Client: The binder covers a patch of helix, strand and loop on 7,8-dihydroneopterin aldolase from Psychrobacter.

The target sequence is: MNSADKVIIKGLKVQAVIGVFDWERAIEQPLVIDVTMTTDITKAGKSDDIADAINYKEVCDDITLWCQQQQAKLIERLAEYIAQGILDKYQTSEVEVTVAKPTAIAEADAVAVQIVRSAS

The starting minibinder, of 90 residues, is: ESAKELYEKAKKAVLEGFKEAKLDTKKAEKFLKKLDKKDISISEKIKQLVLFMAASIISMEWQGKSEKDIEAMKAQLKEVEAILKEAEKQ

Structure prediction before any mutation:
């Protein structure tokens, strides 16, 4: 058993409504999502059976849908929503979520929040 | 030019940028109608137009829109910025 294994999604690009200002509610802005899911991958590694693995395609599709449905005001709220959704739906003991907003500050590449949440 | 005329000119530039860049104008038009009703100064309204266009340009770059379409938006942003500068003199 290897409790330190991780499934990682890096740089998932999503277009979504995000932000508190009226003008932000009128456009979709780019978000970049990183997710690290702590999960034991030993069984999938031995069986070579997709049924034994986290379906990371489905995870990416869910994240995209959740960002678009939420139309969140705060990236903090969106990060929390994504983390809880992953913990509720997938077999992972811990998830790290980073939500980056490239449009937040003109002089910066992005402003981001990063959270870690664990299954109860 | 009056502050009101400057604002109408800035709104036109925003919509022209969206049209030239082949972007849907419906959400932009809805935002402009809400902005018209806001109880803030004309220069503040034009500042919001600058922010709106700047974020739209970054979004276009992230989406991989053509350089031609991005440059069309940048040209209109430059005009809105010039209008803001003139509105701030009033």
């Amino acid at each position: 058993m290897n409790s330190a294994d991780k499934v990682i999604i890096k740089g998932l690009k999503v277009q979504a409504v995000i932000g508190v200002f009226d003008w932000e509610r009128a456009i979709e802005q780019p978000l970049v999502i990183d997710v690290t899911m702590t999960t034991d991958i030993t069984k999938a590694g031995k069986s070579d059976d997709i049924a034994d693995a986290i379906n990371y395609k489905e995870v990416c599709d869910d994240i995209t849908l959740w960002c678009q449905q939420q139309q969140a005001k705060l990236i903090e709220r969106l990060a929390e929503y994504i983390a809880q959704g992953i913990l509720d739906k997938y077999q992972t003991s811990e998830v790290e979520v980073t939500v980056a907003k490239p449009t937040a500050i003109a002089e910066a590449d992005a402003v981001a929040v990063q959270i870690v949440r664990s299954a109860s | 030019e009056s502050a009101k005329e400057l604002y109408e000119k800035a709104k036109k530039a925003v919509l022209e940028g969206f049209k030239e860049a082949k972007l849907d104008t419906k959400k932009a038009e809805k935002f402009l109608k809400k902005l018209d009703k806001k109880d803030i100064s004309i220069s503040e309204k034009i500042k919001q137009l600058v922010l709106f266009m700047a974020a739209s340009i970054i979004s276009m770059e992230w989406q991989g829109k053509s350089e031609k379409d991005i440059e069309a938006m940048k040209a209109q942003l430059k005009e809105v910025e010039a209008i803001l500068k003139e509105a701030e003199k009033q």

How do they meet?

Consultant: Every structure and binding outcome here is a computed prediction, with no experimental measurement behind it. Binder helix 2 lies against target D22, W23 and A26, which are helical. Binder helix 3 runs from target W23, past the loop at I27 and E28, to strand residues K13, Q15, P30 and V32 and the loop at P102 and T103. Each mutant is compared with the reference, the best design so far.

Client: What about K27R in helix 2, with Q48F and A55F in helix 3?

Consultant: K27 rests on target A26, while Q48 grazes target W23 and A55 sits against it. Predicted affinity falls, and the mutant has no reliable placement. Phenylalanine may be too large for the alanine's space, though the edits are not separated.

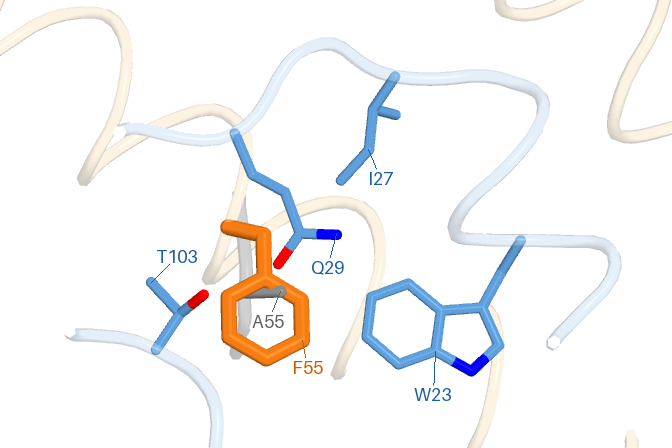
A55F beside target W23, I27, Q29 and T103, with the old side chain gray, the new one orange and target residues blue. Here and below, any dashes link polar atoms that lie close in one sampled model; the text follows the consensus of the predictions, so the two can differ.

Client: How do F31Y, K38L and F52Y fare?

Consultant: F31 in helix 2 contacts target D22, W23 and A26, and loop residue K38 forms a salt bridge with that aspartate. F52 in helix 3 covers target W23, A26 and I27. This mutant is predicted to bind more weakly. Its pose is uncertain, but burying tyrosine hydroxyls without partners could be costly.

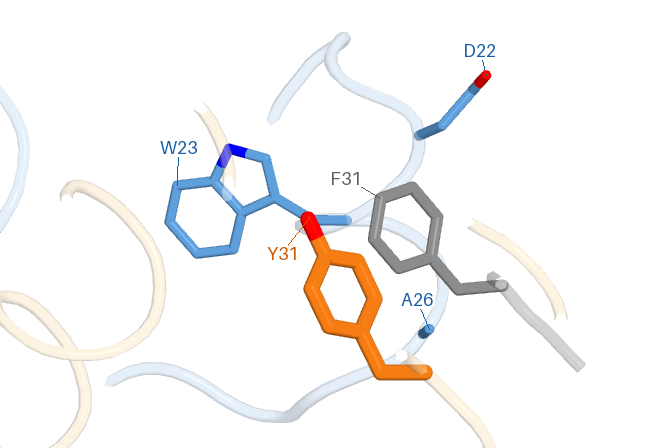
F31Y with target D22, W23 and A26.

Client: And Q48M with F52I?

Consultant: Both original residues border target W23, Q48 only lightly. The pair is expected to reduce affinity. No dependable contacts emerge; perhaps isoleucine, branched near the backbone, fits poorly where the ring lies.

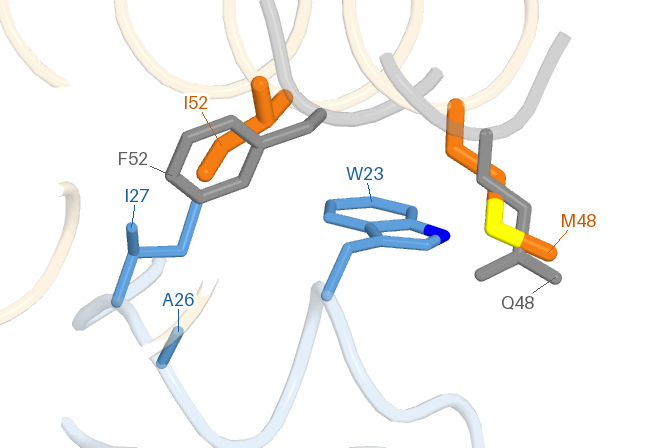
F52I and Q48M near target W23, A26 and I27.

Client: Suppose K38L comes with I58F and S59K.

Consultant: K38 pairs with target D22. In helix 3, I58 leans on target T103, and S59 hydrogen-bonds to target Q15 and the E28 backbone. The mutant is inferior by the score, with its docking unresolved. A long lysine probably cannot reproduce serine's short-range bonds.

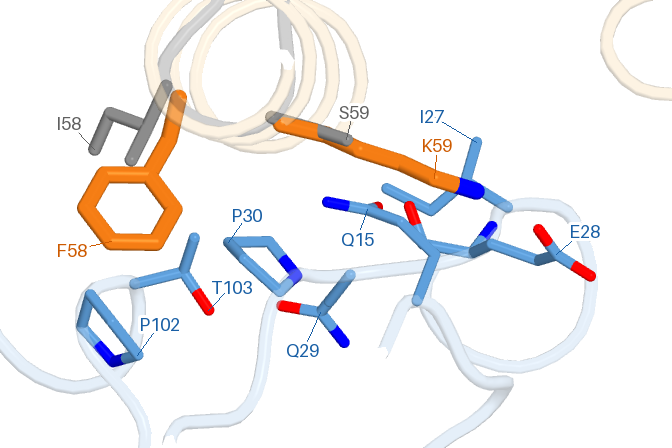
I58F and S59K overlaid on the reference pose, with target Q15, I27 to P30, P102 and T103.

Client: What follows from A55R and W62K?

Consultant: A55 touches target W23, and W62 in helix 3 spreads over target K13, P30, V32 and P102. Predicted affinity decreases. The geometry is unsettled, but both edits put positive charge where nonpolar packing seems useful.

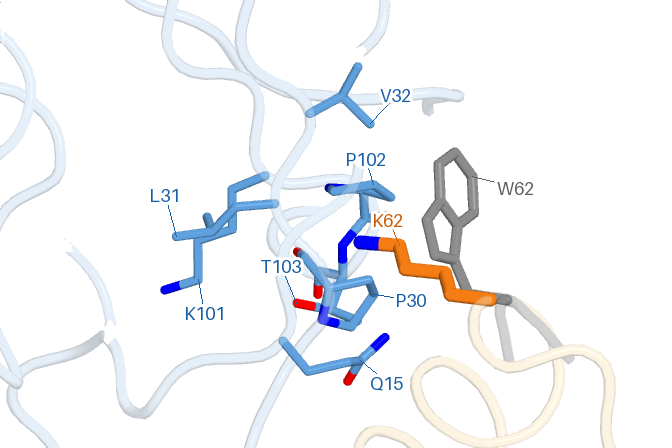
W62K overlaid on the reference pose, near target Q15, P30, V32 and P102.

Client: Take F52L, S59I and W62E together.

Consultant: F52 meets the patch around target W23, S59 bonds to target Q15 and E28, and W62 covers the target's P30 and P102. Binding is predicted to be weaker, without a trustworthy pose. Losing the serine hydroxyl or setting a carboxylate against prolines might each contribute.

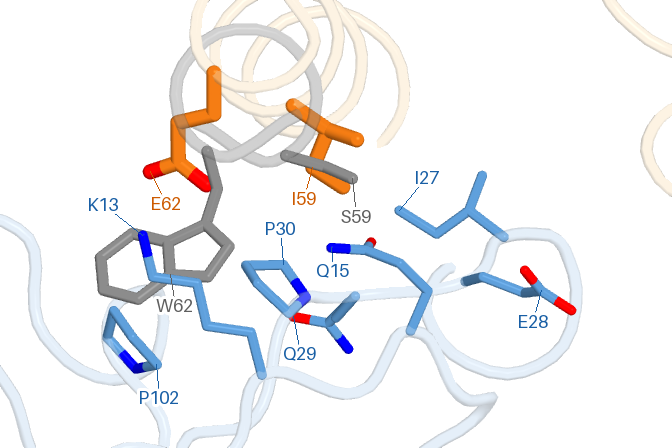
S59I and W62E amid target K13, Q15, E28, P30 and P102.

Client: What of K34R and W62I?

Consultant: K34 in helix 2 makes a salt bridge to target D22, and W62 lies over the proline patch. Predicted affinity falls, and the new contacts cannot be assigned. Since arginine keeps the charge, the lost aromatic ring is the likelier cause.

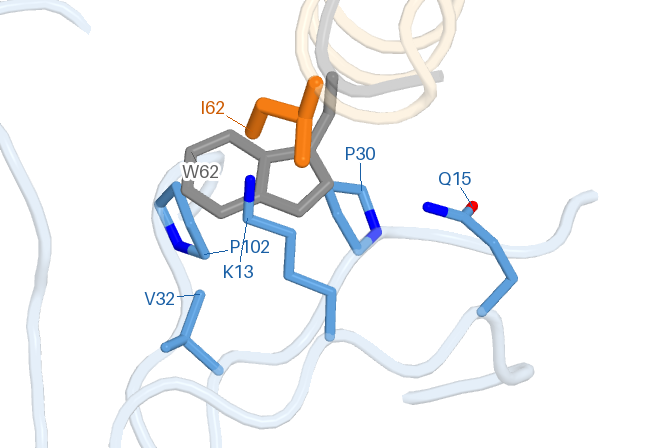
W62I against target K13, Q15, P30, V32 and P102.

Client: And K34S with Q48F?

Consultant: K34 supplies that bridge to target D22, while Q48 skims target W23. The result is inferior by the score, so the starting design remains the reference. No clear arrangement emerges, though a short, neutral serine would forfeit the bridge.

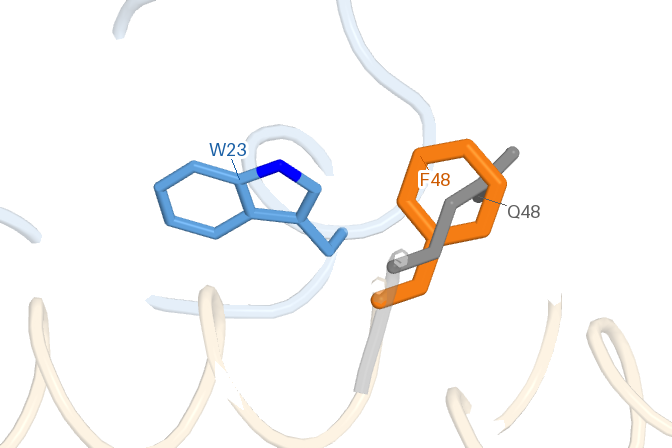
Q48F next to target W23.

Client: How about F52M, S56T and W62F, all in helix 3?

Consultant: F52 covers target W23, A26 and I27, S56 brushes target I27, and W62 occupies the proline patch. Predicted affinity rises sharply, and this becomes the reference. M52 keeps target W23 and I27, T56 remains peripheral, and F62 retains the tryptophan's partners. Binder Q48 now settles against target W23, while S59 loses its bond to the target E28 backbone. Flexible methionine and a smaller ring may seat the helix better, but no single edit can take the credit.

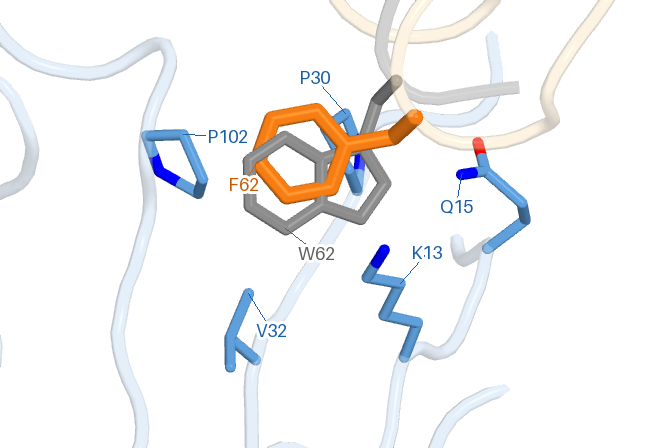
W62F with target K13, Q15, P30, V32 and P102.

Client: What do K27T, M52I and S59I do?

Consultant: K27 touches target A26, M52 lies on target W23 and I27, and S59 bonds to target Q15. They are expected to reduce affinity greatly. With no secure pose, I can only suggest that side chains branched near the backbone fit these sites poorly, and that the lost hydroxyl matters.

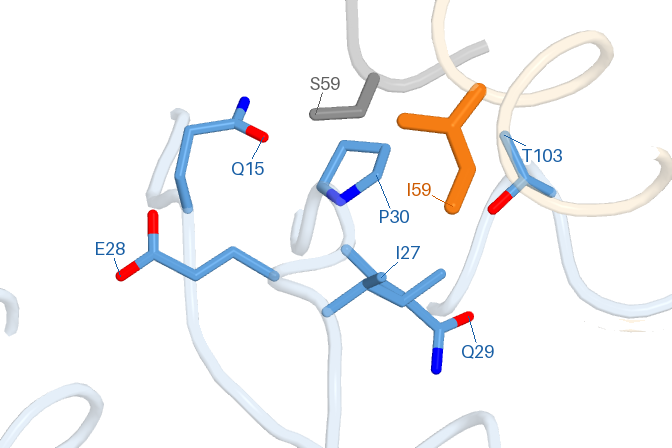
S59I near target Q15, I27 to P30 and T103.

Client: Consider K38E, E67K and I83L.

Consultant: K38 bridges to target D22, whereas E67 and I83, in helix 4, have no lasting target contact. The mutant is superior by the score, and all three edits carry forward. E38 now sits near the like-charged target D22, and K67 and L83 still make no steady contact. The contacts do not explain the gain.

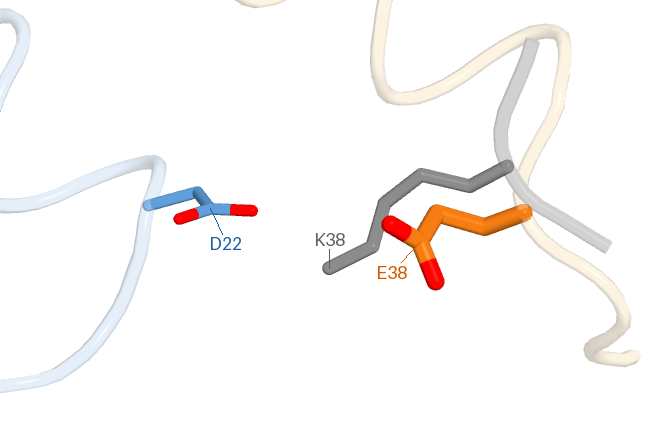
K38E beside target D22.

Client: What happens with K27L and L51M?

Consultant: K27 rests on target A26, and L51 in helix 3 on target W23. Predicted affinity decreases. Both replacements keep those partners, but binder A55 loses a contact with target Q29 that the reference has. A small shift of helix 3 might be responsible.

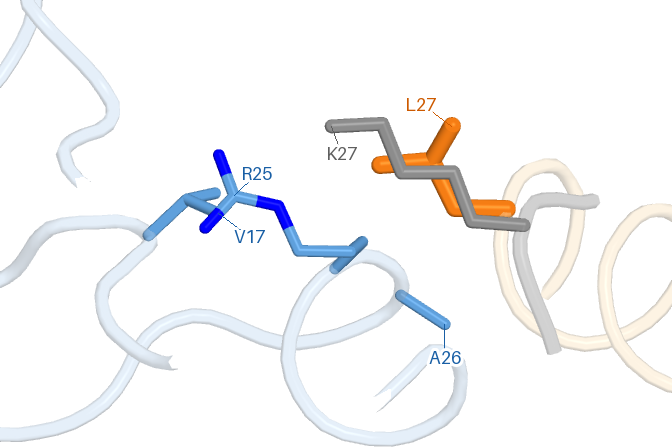
K27L near target V17, R25 and A26.

Client: And E38W, S59T and F62V?

Consultant: E38 is near target D22, S59 bonds to both target Q15 and the E28 backbone in this reference, and F62 covers the proline patch. The mutant is predicted to bind far more weakly and cannot be placed with confidence. Valine may be too small to replace the ring, echoing W62I.

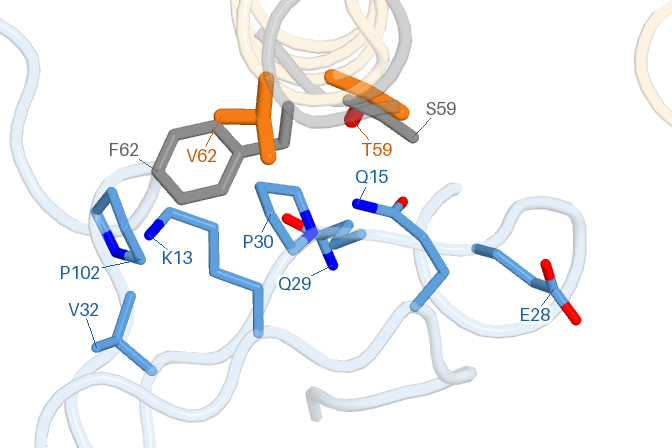
F62V and S59T among target K13, Q15, E28, P30, V32 and P102.

Client: Where do Q48F, M52A and S59A lead?

Consultant: Q48 and M52 both press on target W23, M52 also reaches target I27, and S59 holds its hydrogen bonds. Predicted affinity falls steeply. The binding mode is unclear, but the alanines remove both nonpolar bulk and a hydroxyl, plausibly loosening helix 3.

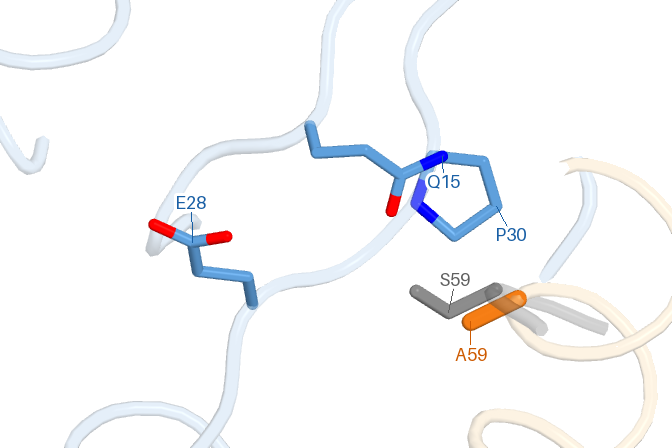
S59A with target Q15, E28 and P30.

Client: What about F18W in helix 1 and A28V in helix 2?

Consultant: F18 lies against target I27, and A28 just reaches target A26. The pair is expected to enhance affinity and joins the reference. W18 only grazes target I27, and V28 remains in light contact with target A26, so the interface offers no clear reason.

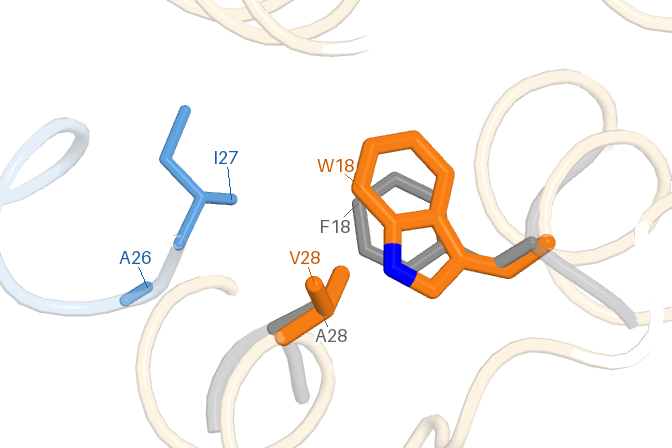
F18W and A28V by target A26 and I27.

Client: How do F31L, Q48N and A55D compare?

Consultant: F31 contacts target D22, W23 and A26, Q48 meets target W23, and A55 nestles among target W23, Q29 and T103. This mutant is far inferior by the score. L31 and N48 keep their partners, while D55 loses target Q29. Binder S59 regains the target E28 backbone bond, absent in the current reference. Burying aspartate's charge may outweigh that gain.

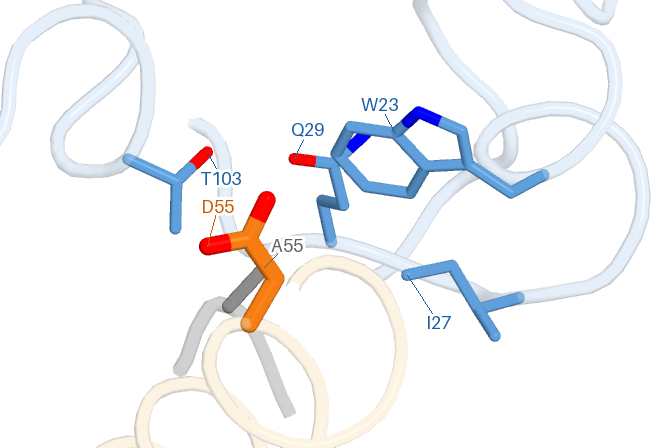
A55D amid target W23, I27, Q29 and T103.

Client: Suppose the edits are F31G and F62M.

Consultant: F31 covers the target's helical patch, and F62 its proline patch. Predicted affinity decreases greatly. G31 merely brushes target A26, and M62 keeps the prolines but loses target K13 and V32. Binder K34 stops packing against target D22, although S59 gains contact with target P30. Reduced coverage at both ends probably matters, and glycine may also destabilize helix 2.

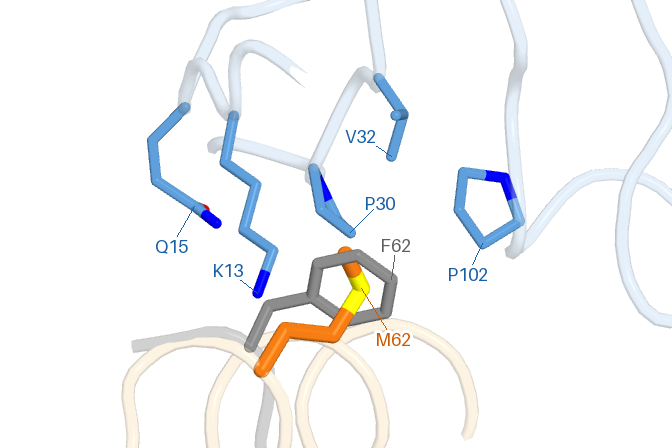
F62M against target K13, Q15, P30, V32 and P102.

Client: And K34I, L51Y and M52R?

Consultant: K34 lies against target D22 and bridges to it, while L51 and M52 meet target W23, with M52 also on target I27. Much weaker binding is predicted, and no convincing complex emerges. Likely burdens are the lost bridge, a bulkier ring and a charge on a nonpolar surface.

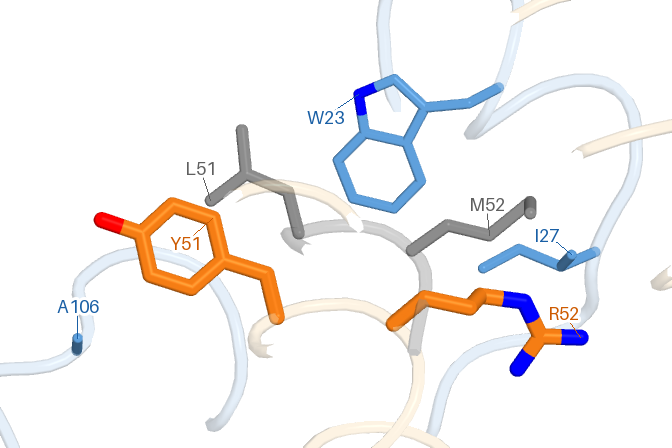
M52R and L51Y near target W23, I27 and A106.

Client: Which design is best overall?

Consultant: The one carrying F18W, A28V, K38E, F52M, S56T, W62F, E67K and I83L. It is predicted to bind far more tightly than the start, with a confidently modelled interface.

Its sequence is: ESAKELYEKAKKAVLEGWKEAKLDTKKVEKFLKKLDKEDISISEKIKQLVLMMAATIISMEFQGKSKKDIEAMKAQLKEVEALLKEAEKQ

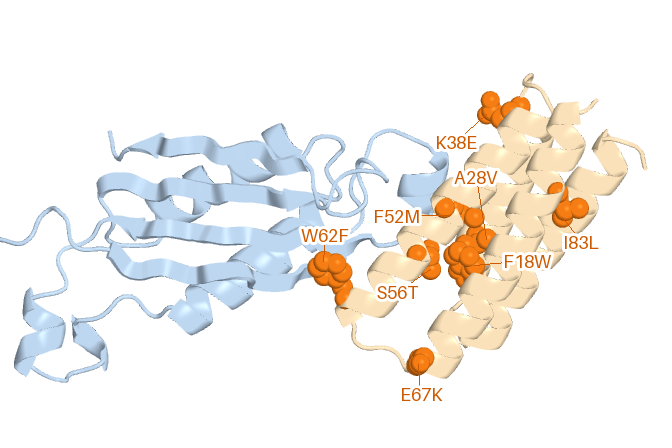
The whole final complex, with the target pale blue, the binder pale orange and side chains that differ from the start as orange spheres.

Client: So what does this target want from a binder?

Consultant: The predictions favor two nonpolar contact areas with small residues between them. Around target W23, they favor binder F31, L51 and a flexible M52, edged by Q48, with K27 on target A26 and K34 bridging to target D22. Over target K13, P30, V32 and P102, they favor an aromatic ring at binder position 62, phenylalanine in the best design. In between, binder A55 stays small and neutral, I58 meets target T103, and S59, along with nearby Q63, hydrogen-bonds to target Q15.

They disfavor charge at binder positions 52, 55 and 62, bulk at 55, and replacing F31 or S59. Because every mutant combines edits, these preferences are inferences, and the benefit of any one peripheral edit remains uncertain.